# Editing a nanobody against a Legionella monooxygenase

The target was the antibiotic biosynthesis monooxygenase from *Legionella busanensis*, or possibly one domain of it.

Target sequence: MTLLHISLRDRRQSLILLTLSLTRGKRVNYPRLIFNESVREGNFMSKPYTVIVILEAKLGKESELESALKAVVEPSRLEKTCLEYRLHKSIENPAQFILFENWESREKHQEHFEKSYIIELGRKLESLLNKPYQAIFASELP

Starting nanobody binder, numbered sequentially along the chain: QVQLQESGGGLVQAGGSLRLSCAASGNEELLEEMGWYRQAPGKEREFVAAIVTGVFRFYADSVKGRFTISRDNAKNTVYLQMNSLKPEDTAVYYCASGFGTYWGQGTQVTVSS

Computed backbone of the complex, before any changes:
Amino acid sequence: MTLLHISLRDRRQSLILLTLSLTRGKRVNYPRLIFNESVREGNFMSKPYTVIVILEAKLGKESELESALKAVVEPSRLEKTCLEYRLHKSIENPAQFILFENWESREKHQEHFEKSYIIELGRKLESLLNKPYQAIFASELP
Amino acid sequence: QVQLQESGGGLVQAGGSLRLSCAASGNEELLEEMGWYRQAPGKEREFVAAIVTGVFRFYADSVKGRFTISRDNAKNTVYLQMNSLKPEDTAVYYCASGFGTYWGQGTQVTVSS
Repeated sequence: MTLLHISLRDRRQSLILLTLSLTRGKRVNYPRLIFNESVREGNFMSKPYTVIVILEAKLGKESELESALKAVVEPSRLEKTCLEYRLHKSIENPAQFILFENWESREKHQEHFEKSYIIELGRKLESLLNKPYQAIFASELP
Repeated sequence: QVQLQESGGGLVQAGGSLRLSCAASGNEELLEEMGWYRQAPGKEREFVAAIVTGVFRFYADSVKGRFTISRDNAKNTVYLQMNSLKPEDTAVYYCASGFGTYWGQGTQVTVSS
């Protein structure tokens, strides 16, 4: 049984260890001196796959881009493998928007592009942007 | 890491057509976005076209309606079909991937009037 620990407020459904039991399958290494076994194995040992997307609207398309991006936020957050999906508007450039995303893995992020609402977003982006958005892929550091 | 090899450049008359190819190899993650940039003598490198995940296609305004980007996933190759070429399309064309992180050596396109 994988147990969510108190600091998981930063991660939706992220399984970051901590033991609550000292039984045979226990979580804390000290009670039974088990070498090479970690209570942090399994899903919460996987680092989130971080995606930062920067989009810039064509002149006069700023509101339309905002609306198109807003429309995918809630559906994206409801995907089981989406850990975080946050849309931002640049303070200094009213045409610029930023998505901050965390996914369980790269493969799960790739599956996101198969969703009908993402395919539809892509069609809108072709007319709302004059150049491709930028994307930065990262692993979280401890 | 990523390796990109362009081909298909050459000399063509105005109004003609050319198809550029970019064969890619390396980390599949870094090849999800691929595209073309160009640089004319004495000018800054500029965006031409890109394809992202095979779903999103983007074009510079100067080439819309004339250029088409496509991808063959089985060959890991991206194509730029260039129609109705103009002398101002003369440039070295670079394949790029990873949102501008990796670049090929470039292929010369020369459009004569």

All structures and outcomes here came from computed predictions of the interface, not from measurements of binding.

## 1. Mutant F56→P

The binder's F56, in CDR2, packed against the target's F113, G122 and Y133. Replacing it with proline was expected to hurt greatly, and the starting design remained the running best.

The mutant could not be placed on the target with confidence. Proline removes the aromatic ring and restricts the backbone, and either change could have unsettled the loop.

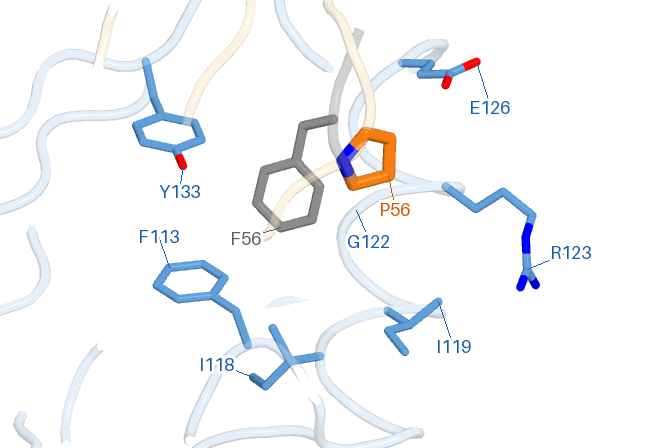
F56→P near target F113, G122 and Y133, with the old side chain gray, the new one orange and target residues blue. Each close-up shows one of several predicted models, with close polar atoms joined by dashes; some don't hold up in repeat predictions, and the text doesn't count them.

## 2. Mutant T53→H

T53, also in the binder's CDR2, rested against the target's helical residue F113. Histidine here was expected to help, and the mutant became the running best.

H53 touched the same partner, so the contacts alone did not explain the gain. Its flat ring may have covered the phenylalanine better than the short threonine had.

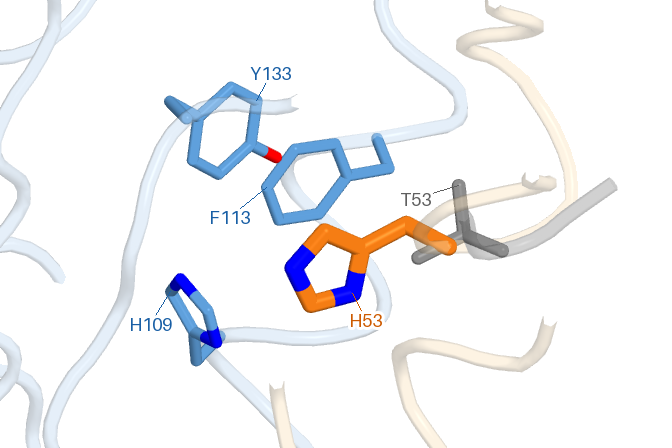
T53→H beside target H109, F113 and Y133.

## 3. Mutant F56→Y

In the running best, the binder's F56 lay against target F113, I118, G122, L125 and Y133. Adding a hydroxyl to its ring was expected to hurt severely, and the edit was dropped.

Y56 kept most of that packing and hydrogen-bonded to the backbone of I118. The binder's R57 gained a backbone hydrogen bond with target E126, while its V55 lost target F113. The longer side chain may have fitted poorly and displaced the loop, outweighing the new bonds.

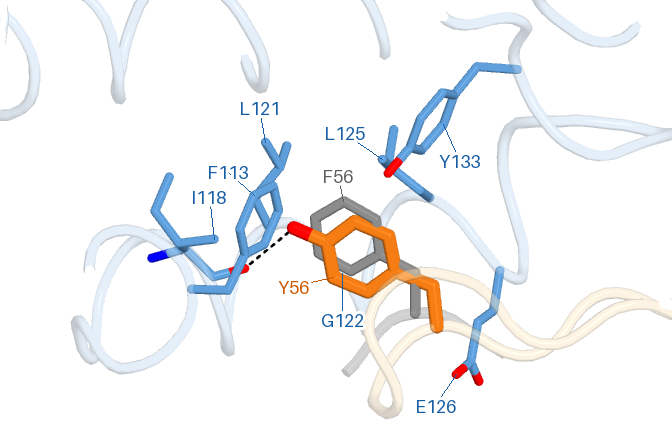
F56→Y among target F113, I118, G122, L125 and Y133.

## 4. Mutant E29→D

The binder's E29, in CDR1, packed against target R106. Shortening it to aspartate was expected to make little difference, so the running best stood.

D29 kept the contact and formed a salt bridge with R106. Charge pairs at a protein surface compete with water, which may explain why this one brought no clear benefit.

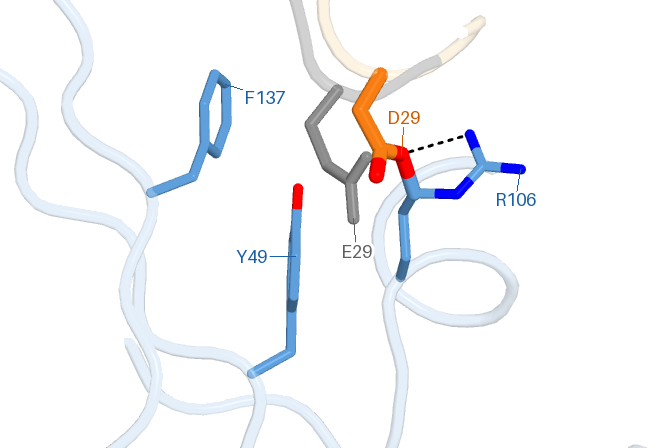
E29→D near target Y49, R106 and F137.

## 5. Mutant F56→I

This edit put isoleucine in place of the binder ring that touched target F113, I118, G122, L125 and Y133. It was expected to hurt and was not kept.

I56 reached only G122. Binder V55 again lost target F113, and binder R57 again bonded through the backbone to target E126. Although hydrophobic, a side chain branched close to the backbone probably could not span the site as a flat ring did.

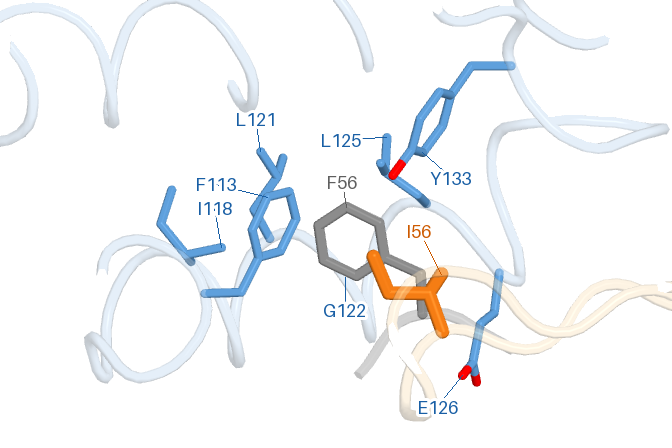
F56→I with target F113, G122, L125 and Y133.

## 6. Mutant E28→D

E28, in the binder's CDR1, held target R106 through a salt bridge and a backbone hydrogen bond. Aspartate was expected neither to help nor to hurt appreciably, and the running best was unchanged.

D28 only grazed R106. However, binder E29 took up a salt bridge with that arginine, and both E29 and L30 settled against target F137. The loop seemed able to rearrange and compensate.

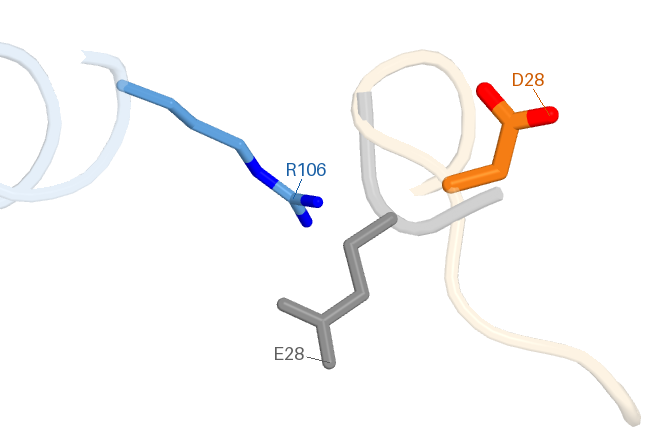
E28→D beside target R106.

## 7. Mutant F58→L

The binder's F58, in CDR2, packed against target L125, at the end of a helix, and the loop residues L129, P132 and Y133. With leucine, the design was expected to be hurt badly, so phenylalanine stayed.

L58 retained only Y133. Binder A50 lost target P132 and binder V52 lost target Y133, while binder E32 gained packing with target R106, and binder H53 with target H109 and Q110. The smaller side chain probably underfilled this hydrophobic patch and let the nanobody shift.

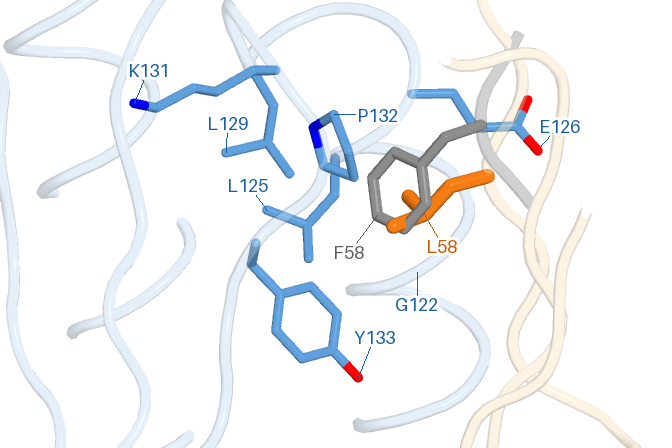
F58→L among target L125, L129, P132 and Y133.

## 8. Mutant F56→L

Leucine next replaced the binder's F56 in its site between target F113, I118, G122, L125 and Y133. This edit was expected to hurt and was discarded.

L56 touched F113, G122 and Y133, but not I118 or L125. Together with isoleucine, it suggested that hydrophobicity was not enough and that a planar shape mattered. Glycine has no side chain, so G122 may offer a shallow surface on which a ring can lie.

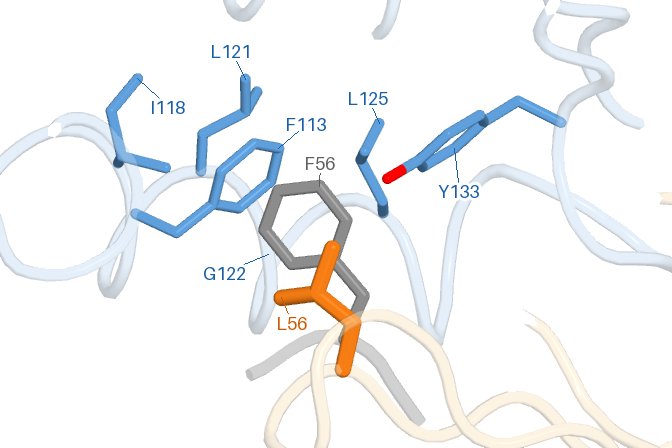
F56→L with target F113, I118, G122, L125 and Y133.

## 9. Mutant H53→D

The binder's H53 lay against target F113. An aspartate in its place was expected to hurt heavily, and histidine was retained.

D53 found no stable partner, and binder F56 lost target L125. A short, charged side chain is costly to remove from water and offers little to a phenyl ring, which probably made it a poorer fit than either threonine or histidine.

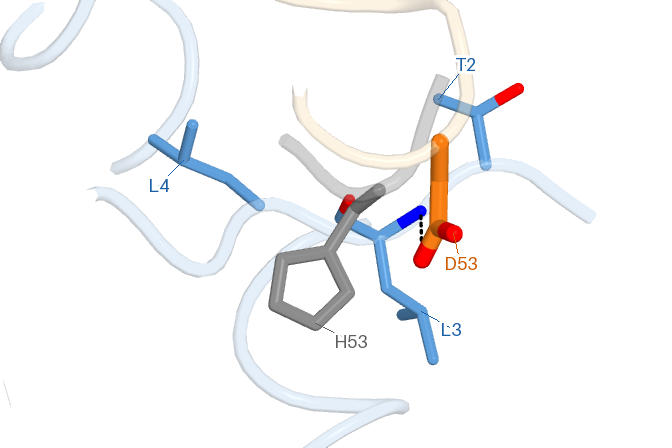
H53→D, with the old binder laid onto the new pose and target T2, L3 and L4 drawn.

## 10. Mutant E28→I

Isoleucine replaced the binder's E28, the glutamate that had a salt bridge and a backbone hydrogen bond with target R106. The edit was expected to be roughly neutral and was not carried forward.

I28 made no lasting contact with the target, but binder E29 gained a backbone hydrogen bond with R106. As with aspartate, a neighbor appeared to cover the loss, suggesting that position 28 was not essential.

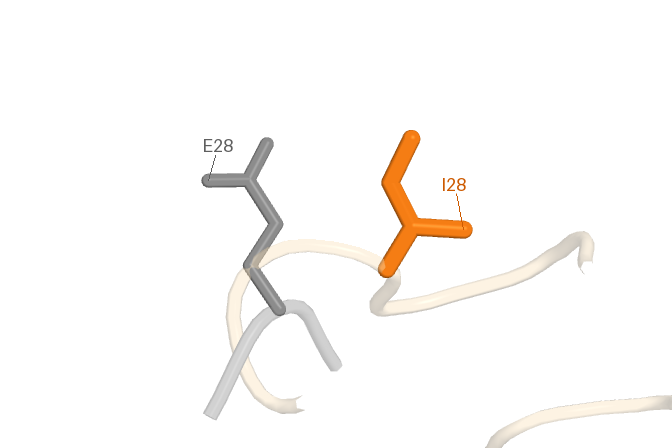
E28→I, with the old binder laid onto the new pose and no target residue close enough to be drawn.

## 11. Mutant E29→V

The binder's E29, which leaned on target R106, was changed to valine. This was expected to help, and the mutant became the running best, carrying both H53 and V29.

V29 packed against F137, on a target strand, and binder H53 also came into contact with that ring. Nonpolar packing here seemed to be worth more than either acid's interaction with R106, perhaps because binder E28 and E32 could already pair with the arginine.

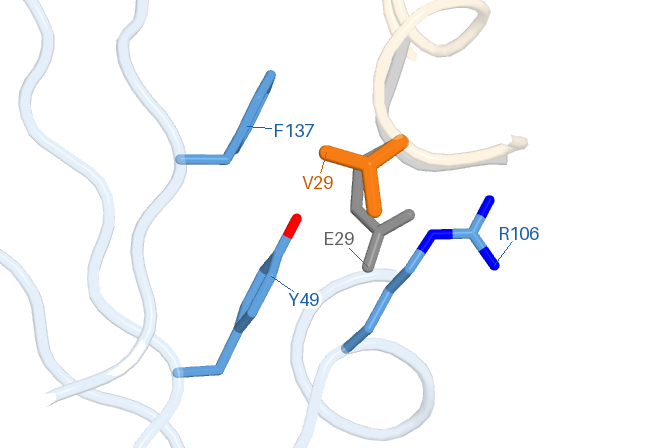
E29→V near target Y49, R106 and F137.

## 12. Mutant F99→W

F99, in the binder's CDR3, lay along target Y133, Q134, A135 and F137. Enlarging it to tryptophan was expected to change little, and the running best was kept.

W99 packed against Q134, A135 and F137 and hydrogen-bonded to the backbone of Y133. Meanwhile, binder E32 and H53 both lost target F137. The strand apparently accommodated the larger ring, with gains and losses roughly cancelling.

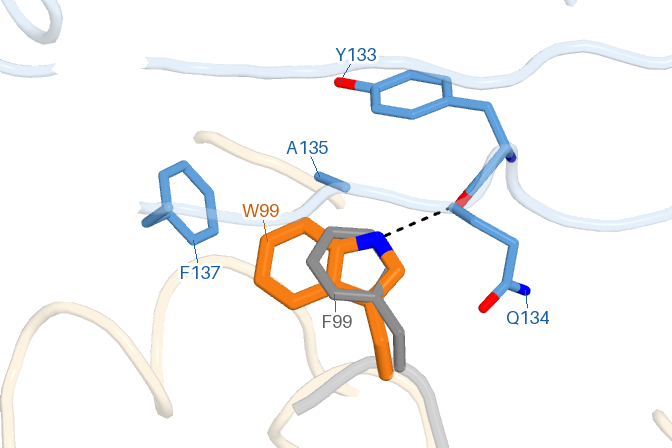
F99→W along target Y133, Q134, A135 and F137.

## 13. Mutant E32→L

The binder's E32, in CDR1, formed a salt bridge with target R106 and packed against target F137. Leucine was expected to hurt, so the glutamate stayed.

L32 still touched F137 but could not pair with the arginine, and binder H53 lost its contact with F137. Unlike the acids at positions 28 and 29, this one appeared to supply a charge interaction that was hard to replace.

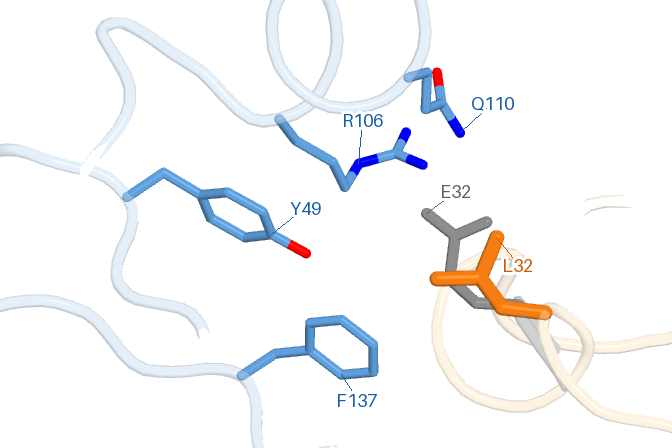
E32→L near target R106, Q110 and F137.

## 14. Mutant F58→W

In the running best, binder F58 touched target L125, L129, K131, P132 and Y133. Tryptophan was expected to hurt by a wide margin and was not adopted.

W58 kept all of these but K131 and hydrogen-bonded to the backbone of L125. Farther away, binder E32 and H53 lost target F137, and the framework residue K64 lost its hydrogen bond to the backbone of target E126. The bulkier ring may have pushed the nanobody out of register. With leucine also disfavored, the site seemed closely matched to phenylalanine.

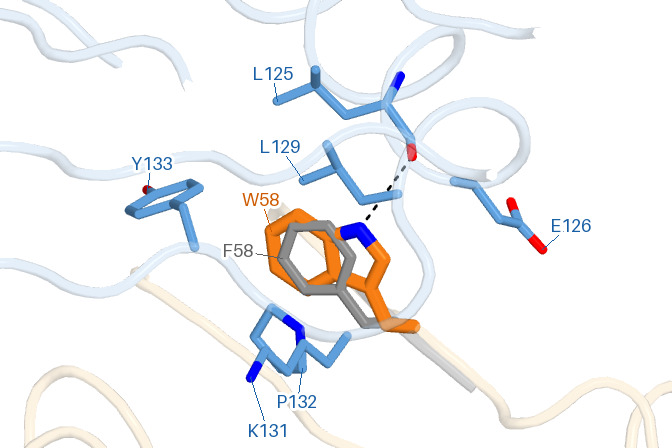
F58→W among target L125, L129, K131, P132 and Y133.

## 15. Mutant F99→I

Isoleucine replaced the binder's F99, whose ring ran along target Y133, Q134, A135 and F137. The edit was expected to hurt, and the running best stood.

I99 lost those partners and touched only target P132. Since tryptophan had been tolerated, this position probably needed the reach and broad face of an aromatic ring.

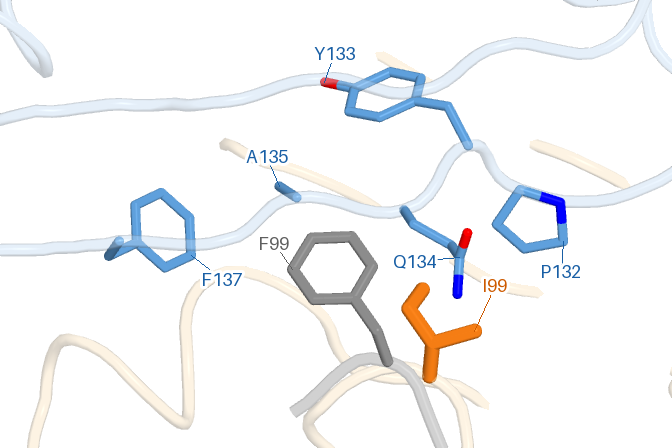
F99→I beside target P132, Y133, Q134, A135 and F137.

## 16. Mutant F56→H

The binder's F56, still packed against target F113, I118, G122, L125 and Y133, was changed to histidine. The edit was expected to help, making this mutant the running best.

H56 packed against F113, G122 and Y133, and hydrogen-bonded to both Y133 and the backbone of I118. Binder F58 gained target E126, binder F47 and F58 lost target K131, and binder A50 lost target P132. Tyrosine had also bonded to I118, so that bond alone could not explain the gain. Histidine probably suited the site by offering polar atoms within a compact, flat ring.

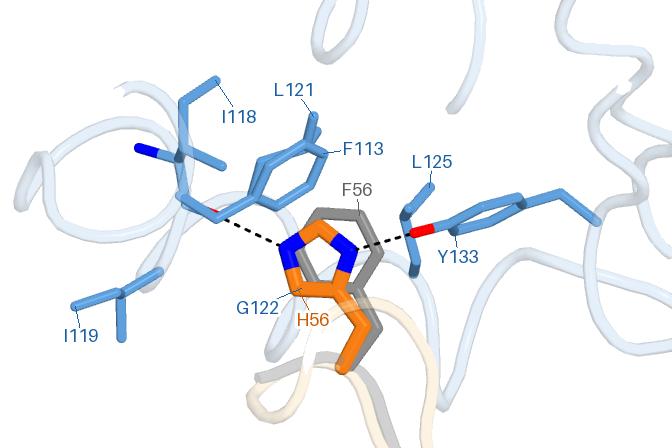
F56→H among target F113, I118, G122 and Y133.

## What the predictions favored

The best design overall combined T53→H, E29→V and F56→H. Its interface was modelled with confidence, and together the edits were expected to help greatly relative to the start.

Final sequence: QVQLQESGGGLVQAGGSLRLSCAASGNEVLLEEMGWYRQAPGKEREFVAAIVHGVHRFYADSVKGRFTISRDNAKNTVYLQMNSLKPEDTAVYYCASGFGTYWGQGTQVTVSS

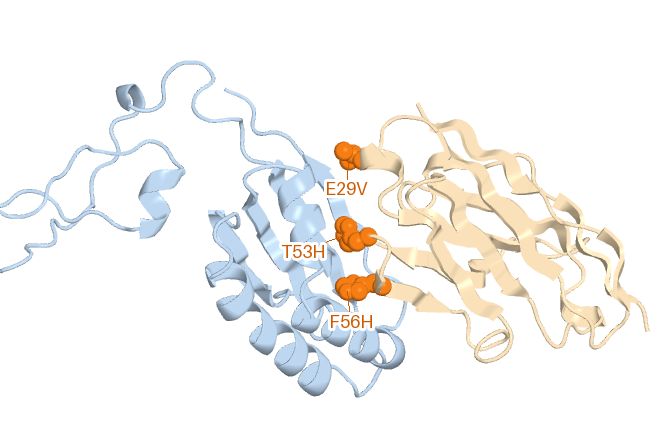
The final complex, with the target pale blue, the binder pale orange and the side chains that differ from the start as orange spheres.

The predictions favored rings of the right size in the binder's CDR2. Position 58 called for phenylalanine against target L125, L129, P132 and Y133, with leucine and tryptophan both strongly disfavored. Position 56 did best with histidine, lying over target G122 and bonding to I118 and Y133, while proline, tyrosine and aliphatic side chains were expected to hurt. At position 53, histidine suited target F113, and aspartate was the residue to avoid.

In CDR3, binder position 99 favored an aromatic ring along target Q134 and A135, either phenylalanine or tryptophan, over isoleucine. In CDR1, the predictions favored a small hydrophobic residue at position 29 against target F137 and a glutamate at position 32 to pair with target R106, while position 28 tolerated change. Across the interface, an added hydrogen bond or salt bridge was not enough in itself, and the favored side chains appeared to be those that fitted while preserving most of their neighbors' packing.